Biochemist: A binder must bury the greasy parts of its site while compensating polar groups for the water they lose. How does that play out for an 82-residue minibinder against the peptidase C39 domain of FapD, a probable functional amyloid protease from Pseudomonas aeruginosa?

The target is: QKTDFSCGAAALATILEKAYGAPLDEQAVIQGMLAHADPEIVRTQGFSMLDMKRYVESMGMRARGYRIEAAQLEQLKIPAIVLMEIRGYKHFVVLQRTQGEYVYVGDPALGHKRYALTEFAKGWNGIVFAV

The starting binder is: SDDDRVYRARVLLVRRRHRDGRTEYVVIVVAYDEDGRPLPPIFIVGRDERRLRRIARRYRDDRDALNRLVRRAVRGDDLIEV

Folding the sequences together gives this model.
């Protein structure tokens, strides 16, 4: 129902920092994504995965969403961003790792969190966004 | 406490091009509830960069002003044009 306005930008800034070593902060990412987005839609609905993709591509990099099943998460070898919905609230988090039946995320709002895989899968649309 | 509900908040100043080609400046205030979930963002939009920088500084520096702004946004007053 509601989408976290800034979490996609924060998650993306985290991954871009790790990949390049010269960080873009969340404000710079928001400014870049707003260049390609309608601010009224962003204010009311938040940034989308498409907004993140457009921004990453505008910098000359590739980004892609992949549909995978929850059982395949532990096979991912790279950090990725996923969209979770908990209690009607959608937000982007950095997928850090899967170990056993647990998924570990970096949540821009809540910090490091661990979810049971079954609970994670209830709020997740099956898409990982890889840069 | 909350007392008065101490919101963690971030105040950002960004610029973008308006549809008519002019530059706009947007102060975006993002506050979070006690569970760390974001509240609706507040956009303060204007065309005068110096005025918007002063507004951003005020909300960074004055917690009571920030808290009053966030309470307005919870009530639906989350877009302000200056």
């Amino acid at each position: 129902q509601k989408t976290d306005f800034s979490c996609g930008a924060a998650a993306l800034a985290t991954i871009l920092e790790k990949a390049y070593g010269a960080p873009l902060d969340e404000q710079a990412v928001i400014q870049g994504m707003l260049a390609h987005a309608d601010p009224e839609i962003v204010r009311t609905q938040g940034f989308s995965m498409l907004d993140m993709k457009r921004y990453v591509e505008s910098m000359g990099m590739r980004a892609r969403g992949y549909r995978i099943e929850a059982a395949q998460l532990e096979q991912l070898k790279i950090p990725a961003i996923v969209l979770m919905e908990i209690r009607g609230y959608k937000h982007f988090v950095v997928l850090q790792r899967t170990q056993g039946e647990y998924v570990y995320v970096g949540d821009p709002a809540l910090g490091h969190k661990r979810y049971a895989l079954t609970e994670f899968a209830k709020g997740w649309n099956g898409i990982v966004f890889a840069v | 406490s909350d007392d008065d509900r101490v919101y963690r908040a971030r105040v950002l100043l960004v610029r973008r091009r308006h549809r008519d080609g002019r530059t706009e400046y947007v102060v975006i205030v993002v506050a979070y509830d006690e569970d760390g979930r974001p509240l609706p963002p507040i956009f303060i939009v204007g065309r005068d960069e110096r005025r918007l920088r002063r507004i951003a500084r005020r909300y960074r520096d004055d917690r009571d002003a920030l808290n009053r702004l966030v309470r307005r946004a919870v009530r639906g007053d989350d877009l302000i044009e200056v």

Structural biologist: The site mixes nonpolar residues such as Phe5 with charged ones such as Asp4, Glu26 and Arg43. Nothing here is measured: all structures and effects on binding are computed. Each trial is compared with the baseline, the best design so far.

Biochemist: What does R10H do?

Structural biologist: Binder Arg10, on the first strand, hydrogen-bonds to target Ser6 and forms a salt bridge with Glu26. Predicted affinity falls with histidine. No reliable binding geometry emerges, but a shorter, mostly neutral side chain probably cannot replace that pairing.

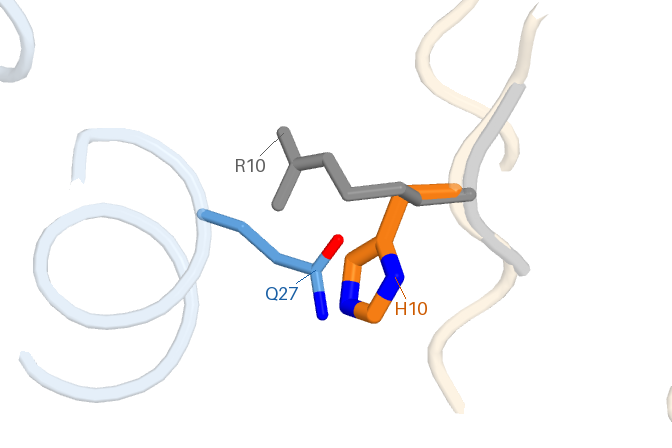
R10H near target Gln27, with the old binder overlaid on the new pose, the old side chain gray, the new orange and target residues blue. In every panel, a dashed line is a polar contact in that particular model; the text counts only contacts that most of the models share.

Biochemist: And R15F+R37N?

Structural biologist: Binder Arg15 only grazes target Gln31, as loop residue Arg37 does target Arg87. The pair is predicted to be harmless, without improving on the baseline. The binder's placement is uncertain, so the new contacts are unknown.

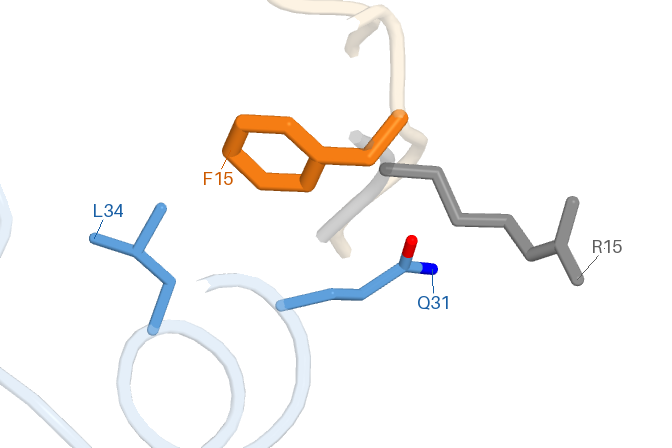
R15F with target Gln31 and Leu34.

Biochemist: What about L13N+R15H?

Structural biologist: Binder Leu13 makes a backbone hydrogen bond to target Gln27, and Arg15 skims Gln31. The calculation disfavors these substitutions and settles on no clear arrangement. Asparagine may suit the strand poorly, though either change could be responsible.

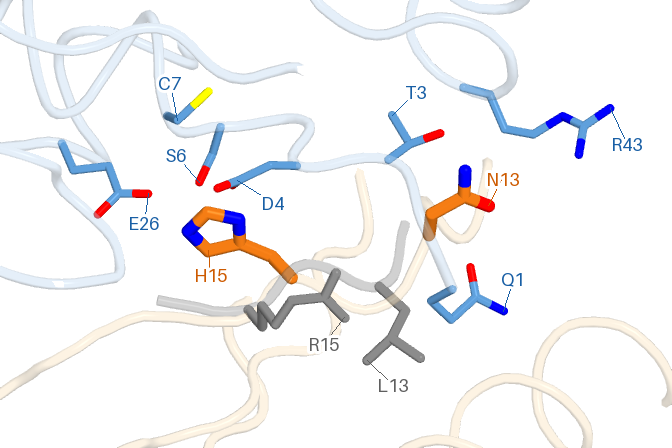
L13N+R15H, old binder overlaid on the new pose, with target Gln1, Thr3, Asp4, Ser6, Cys7, Glu26 and Arg43.

Biochemist: How does V30I fare?

Structural biologist: Binder Val30, on the second strand, rests against target Phe5. Predicted affinity stays about level, and valine remains. There is no dependable structure to show where the extra carbon goes.

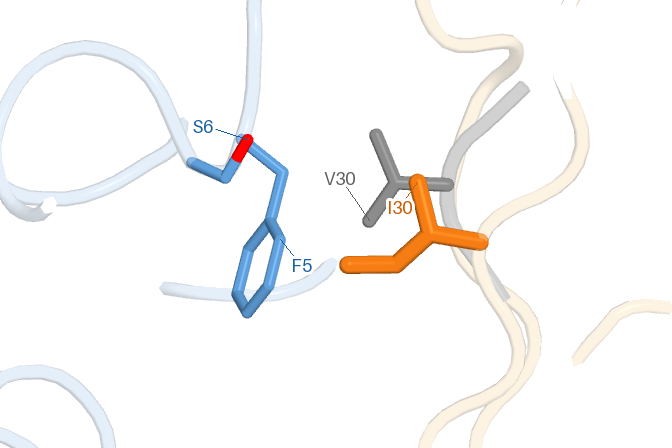
V30I with target Phe5 and Ser6.

Biochemist: And Y32W, along the same strand?

Structural biologist: Binder Tyr32 lightly brushes target Ser6. The substitution is predicted to be neutral. Tryptophan hydrogen-bonds to target Asp4 and meets Ala109, while the neighboring binder loop gains contact with target Arg87 and Tyr89. Losses elsewhere, including binder Arg10's bond to Ser6, may cancel those gains.

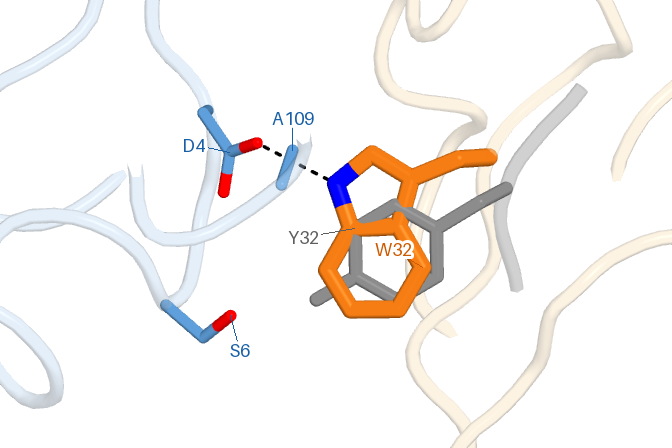
Y32W with target Asp4, Ser6 and Ala109.

Biochemist: What happens with L13G+D78F?

Structural biologist: Binder Leu13 has its backbone bond to target Gln27, and Asp78, in a binder loop, forms a salt bridge with target Arg43. Together the changes are predicted to destabilize the complex greatly. No trustworthy pose results. Glycine could loosen the strand and phenylalanine removes a charge, but this trial cannot apportion the blame.

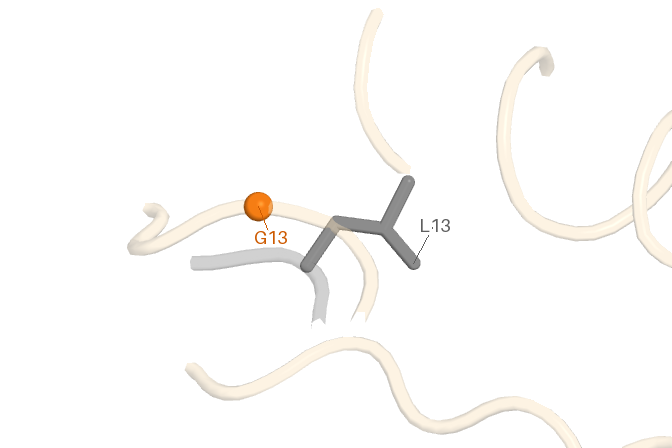
L13G, with the old binder overlaid on the new pose.

Biochemist: What of D35F?

Structural biologist: Binder Asp35 sits in a loop without a lasting target contact. The calculation is indifferent to replacing it, so the starting design is still the baseline. Some contacts shift elsewhere, but the ring only just reaches target Leu110, probably burying too little surface to matter.

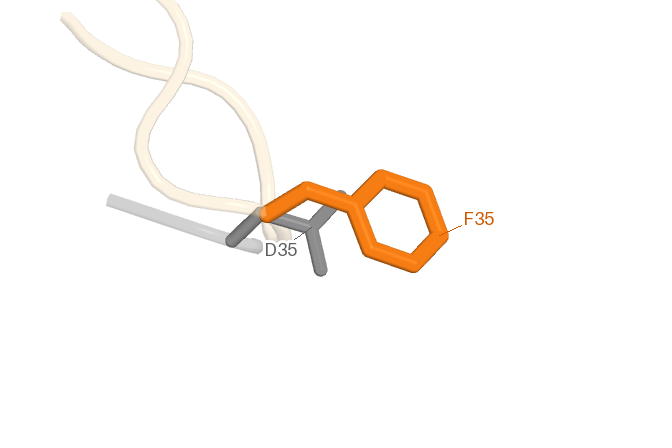
D35F on the binder.

Biochemist: And R15F+F43W?

Structural biologist: Binder Arg15 grazes target Gln31, while Phe43, on the third strand, lies against target Phe5 and Arg43. This pair is expected to enhance affinity and becomes the baseline. Phe15 leans on Gln31 and makes a backbone hydrogen bond to it. Trp43 keeps the old partners and adds target Val42, suggesting that the larger ring covers this patch better. R15F brings no predicted gain alongside R37N, which points toward tryptophan, but neither substitution is isolated.

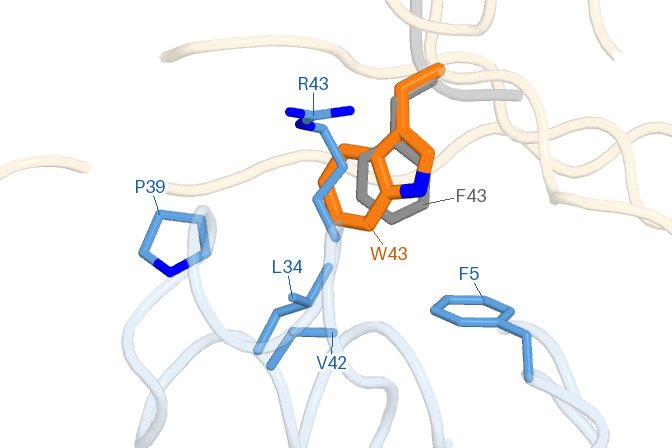
F43W with target Phe5, Leu34, Pro39, Val42 and Arg43.

Biochemist: What does Y32R do on that baseline?

Structural biologist: Binder Tyr32 now hydrogen-bonds to target Asp4 and nestles against it and Ala109. Arginine is predicted to be harmful. It forms a salt bridge with Asp4 but gives up the packing. Charged groups are costly to strip of water, so the bridge may not repay the loss of the ring.

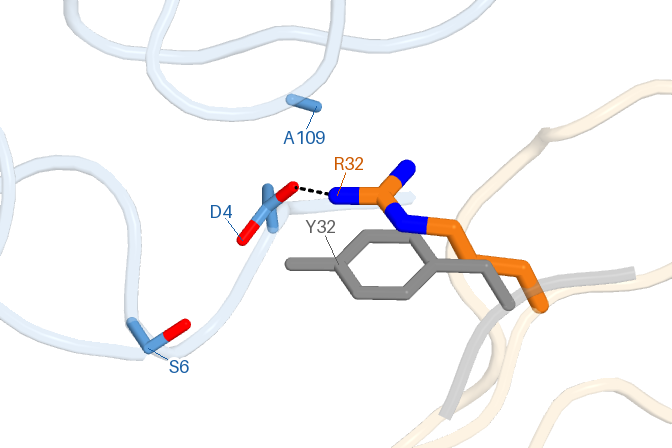
Y32R with target Asp4, Ser6 and Ala109.

Biochemist: How about R17I?

Structural biologist: Binder Arg17, on the first strand, has no consistent partner on the target. Predicted affinity rises sharply, and the substitution joins the baseline. Ile17 settles against target Leu34 and Pro39. Nearby, binder Phe15 adds contacts with target Gln27 and Ile30, and binder Arg16 gains a backbone hydrogen bond to Gln31. Isoleucine favors strands and matches that nonpolar patch, so it probably seats this whole stretch more closely.

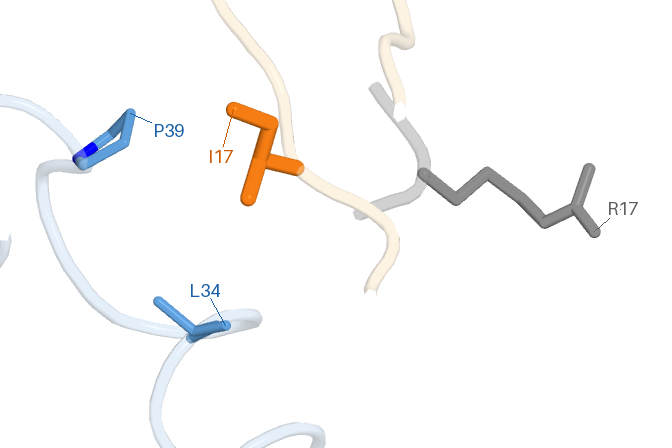
R17I, old binder overlaid on the new pose, with target Leu34 and Pro39.

Biochemist: And R10Q+D78E?

Structural biologist: Binder Arg10 engages target Ser6 and Glu26, and binder Asp78 pairs with target Arg43. The combination is expected to reduce affinity. Gln10 merely brushes target Gln27, and Glu78 finds no steady partner despite keeping its charge. Losing the salt bridges is a plausible cause, though their shares are not separated.

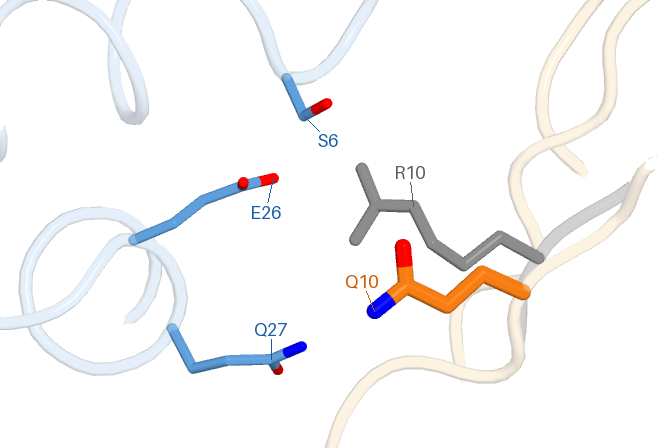
R10Q with target Ser6, Glu26 and Gln27.

Biochemist: What about I28V+D78N?

Structural biologist: Binder Ile28, on the second strand, contacts target Phe5, and Asp78 bridges to Arg43. Computed affinity hardly moves, so the baseline stands. Valine still reaches Phe5, while asparagine only skims Arg43. That salt bridge therefore looks dispensable, which casts suspicion on R10Q in the previous trial.

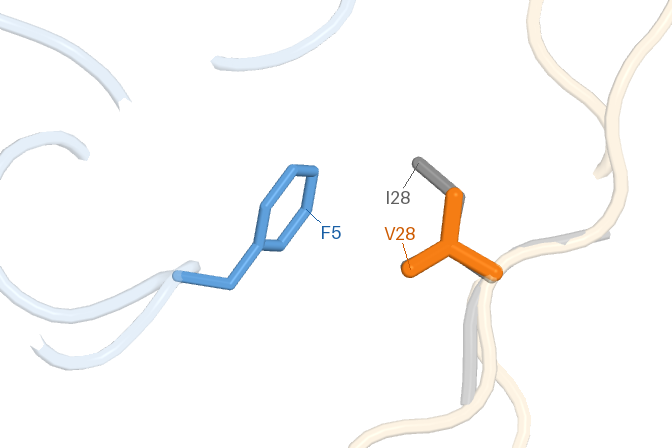
I28V with target Phe5.

Biochemist: How does L13T+P41M turn out?

Structural biologist: Binder Leu13 now rests on target Gln27, and Pro41, in a binder loop, on target Phe5. The pair is predicted to be harmless but is not kept. Threonine retains Gln27, and methionine touches both Phe5 and target Arg43. Binder Trp43 loses Phe5 and Leu12 loses Gln27, so contact may simply be redistributed.

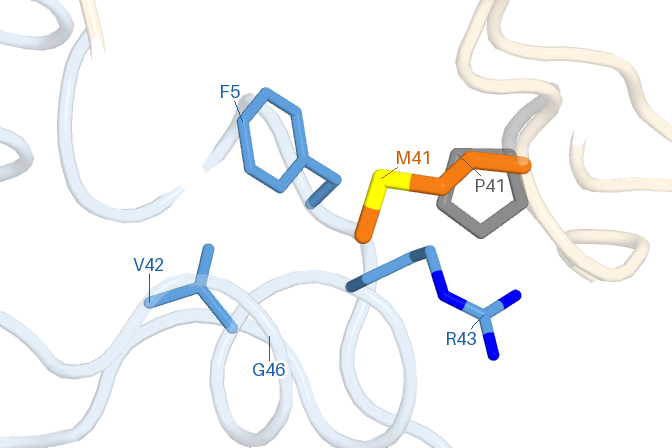
P41M with target Phe5, Val42, Arg43 and Gly46.

Biochemist: And P38R?

Structural biologist: Binder Pro38 lies in a loop against target Asp4 and Tyr89. The calculation strongly disfavors arginine here. Arg38 still contacts both, hydrogen-bonds to target Ser6 and forms a salt bridge with Glu26. However, the binder shifts: its Arg10 loses Ser6, and its Leu12 leaves target Phe5 and Gln27. The newcomer seems to compete for Arg10's partners, and the loop may also miss proline's rigidity.

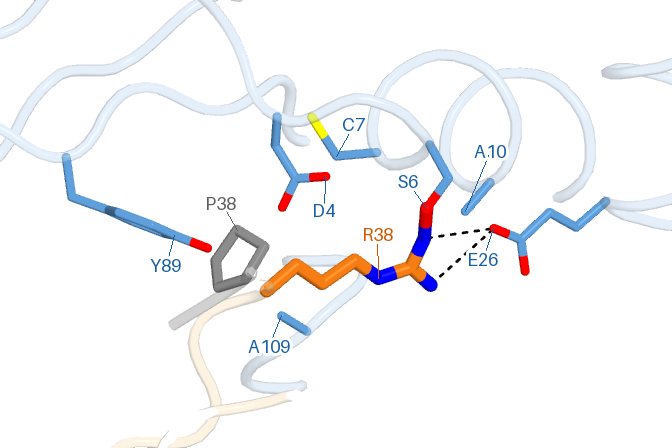
P38R, old binder overlaid on the new pose, with target Asp4, Ser6, Cys7, Ala10, Glu26, Tyr89 and Ala109.

Biochemist: What does R37N+L79F do?

Structural biologist: Binder Arg37 hydrogen-bonds to the backbone of target Arg87 and leans on Tyr89. Binder Leu79, on the fourth strand, meets target Arg43. Predicted affinity is essentially unchanged, as is the baseline. Both replacements keep those partners. New loop contacts with target Gln1 perhaps offset losses elsewhere, including binder Asp78's salt bridge.

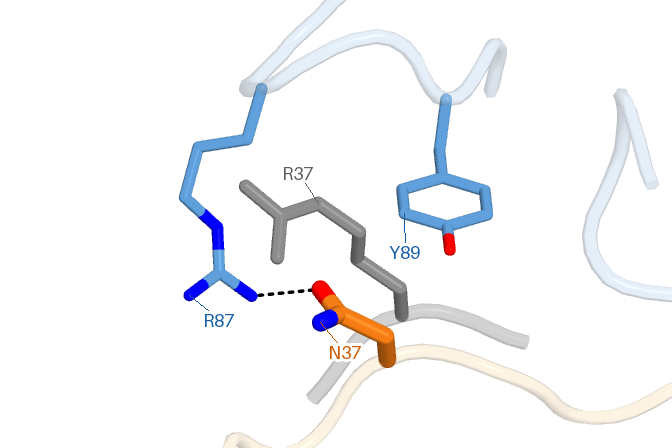
R37N with target Arg87 and Tyr89.

Biochemist: And R10H+Y32R?

Structural biologist: Binder Arg10 holds target Ser6 and Glu26, while Tyr32 bonds to and lies against target Asp4. These substitutions are predicted to destabilize the complex. His10 has no stable contact, and Arg32's salt bridge with Asp4 apparently cannot compensate. Each change is also disfavored alone on an earlier baseline.

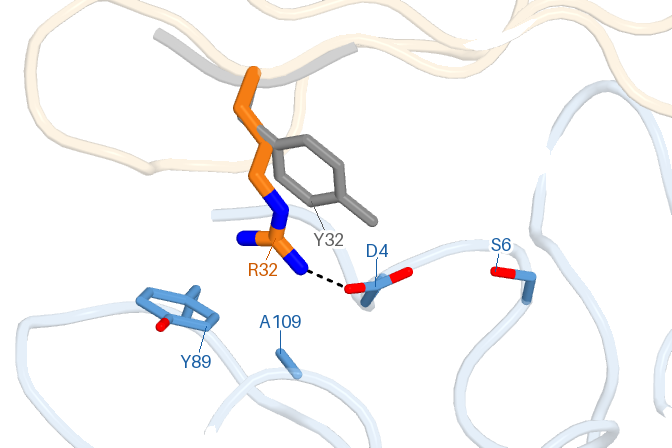
Y32R with target Asp4, Ser6, Tyr89 and Ala109.

Biochemist: What about L13G alone?

Structural biologist: Binder Leu13 sits against target Gln27. Glycine is favored by the calculation and enters the baseline. It keeps only a faint touch on Gln27, while binder Leu12 trades Gln27 for target Ser6. Removing the side chain may let the strand settle differently, but the contacts do not clearly explain the gain. The large predicted loss with L13G+D78F may thus reflect D78F or the different baseline.

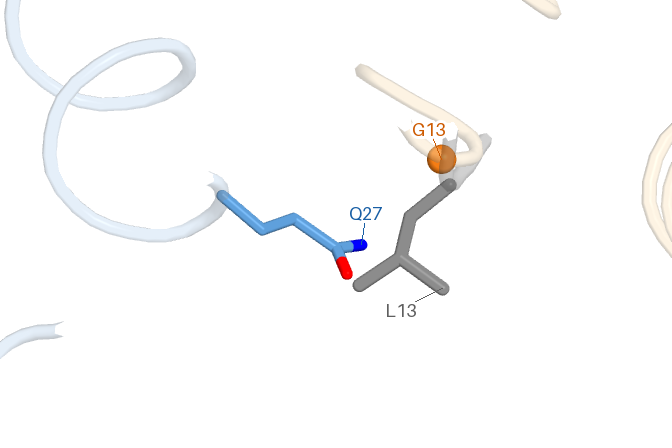
L13G with target Gln27.

Biochemist: Which design is best overall?

Structural biologist: The one carrying L13G+R15F+R17I+F43W. The calculation favors it far above the start and models its interface with confidence.

Its sequence is: SDDDRVYRARVLGVFRIHRDGRTEYVVIVVAYDEDGRPLPPIWIVGRDERRLRRIARRYRDDRDALNRLVRRAVRGDDLIEV

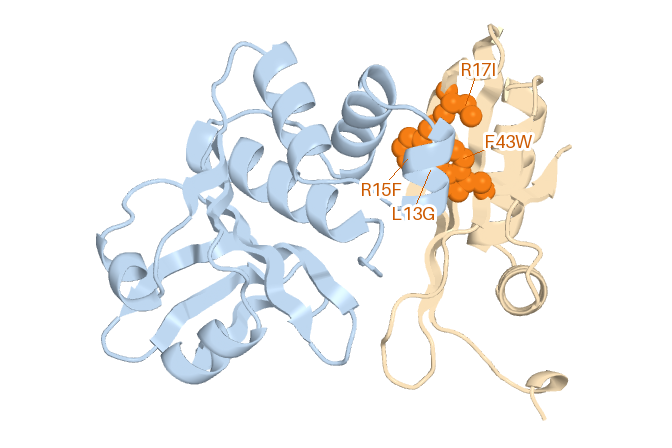
The whole final complex, target pale blue and binder pale orange, with side chains that differ from the start as orange spheres.

Biochemist: So what does this target want from a binder?

Structural biologist: The predictions favor broad nonpolar coverage with well-placed polar anchors. On the binder's first strand, that means a branched hydrophobic Ile17 against target Leu34 and Pro39, the clearest single gain, beside an aromatic Phe15 along the target helix from Gln27 to Leu34. Binder Trp43 spreads a large ring over target Phe5, Pro39, Val42 and Arg43, while binder Leu12, Ile28, Val30 and Pro41 also gather around Phe5. In this setting, binder position 13 does better without a side chain.

For the polar region, the predictions favor binder Arg10 reaching target Ser6 and Glu26, a hydrogen-bonding aromatic at binder position 32 facing target Asp4, and binder Pro38 against Asp4 and Tyr89. They argue against shortening Arg10, against arginine at binder positions 32 or 38 and, less certainly, against phenylalanine at 78. A new salt bridge is not expected to help here when it displaces packing that already fits.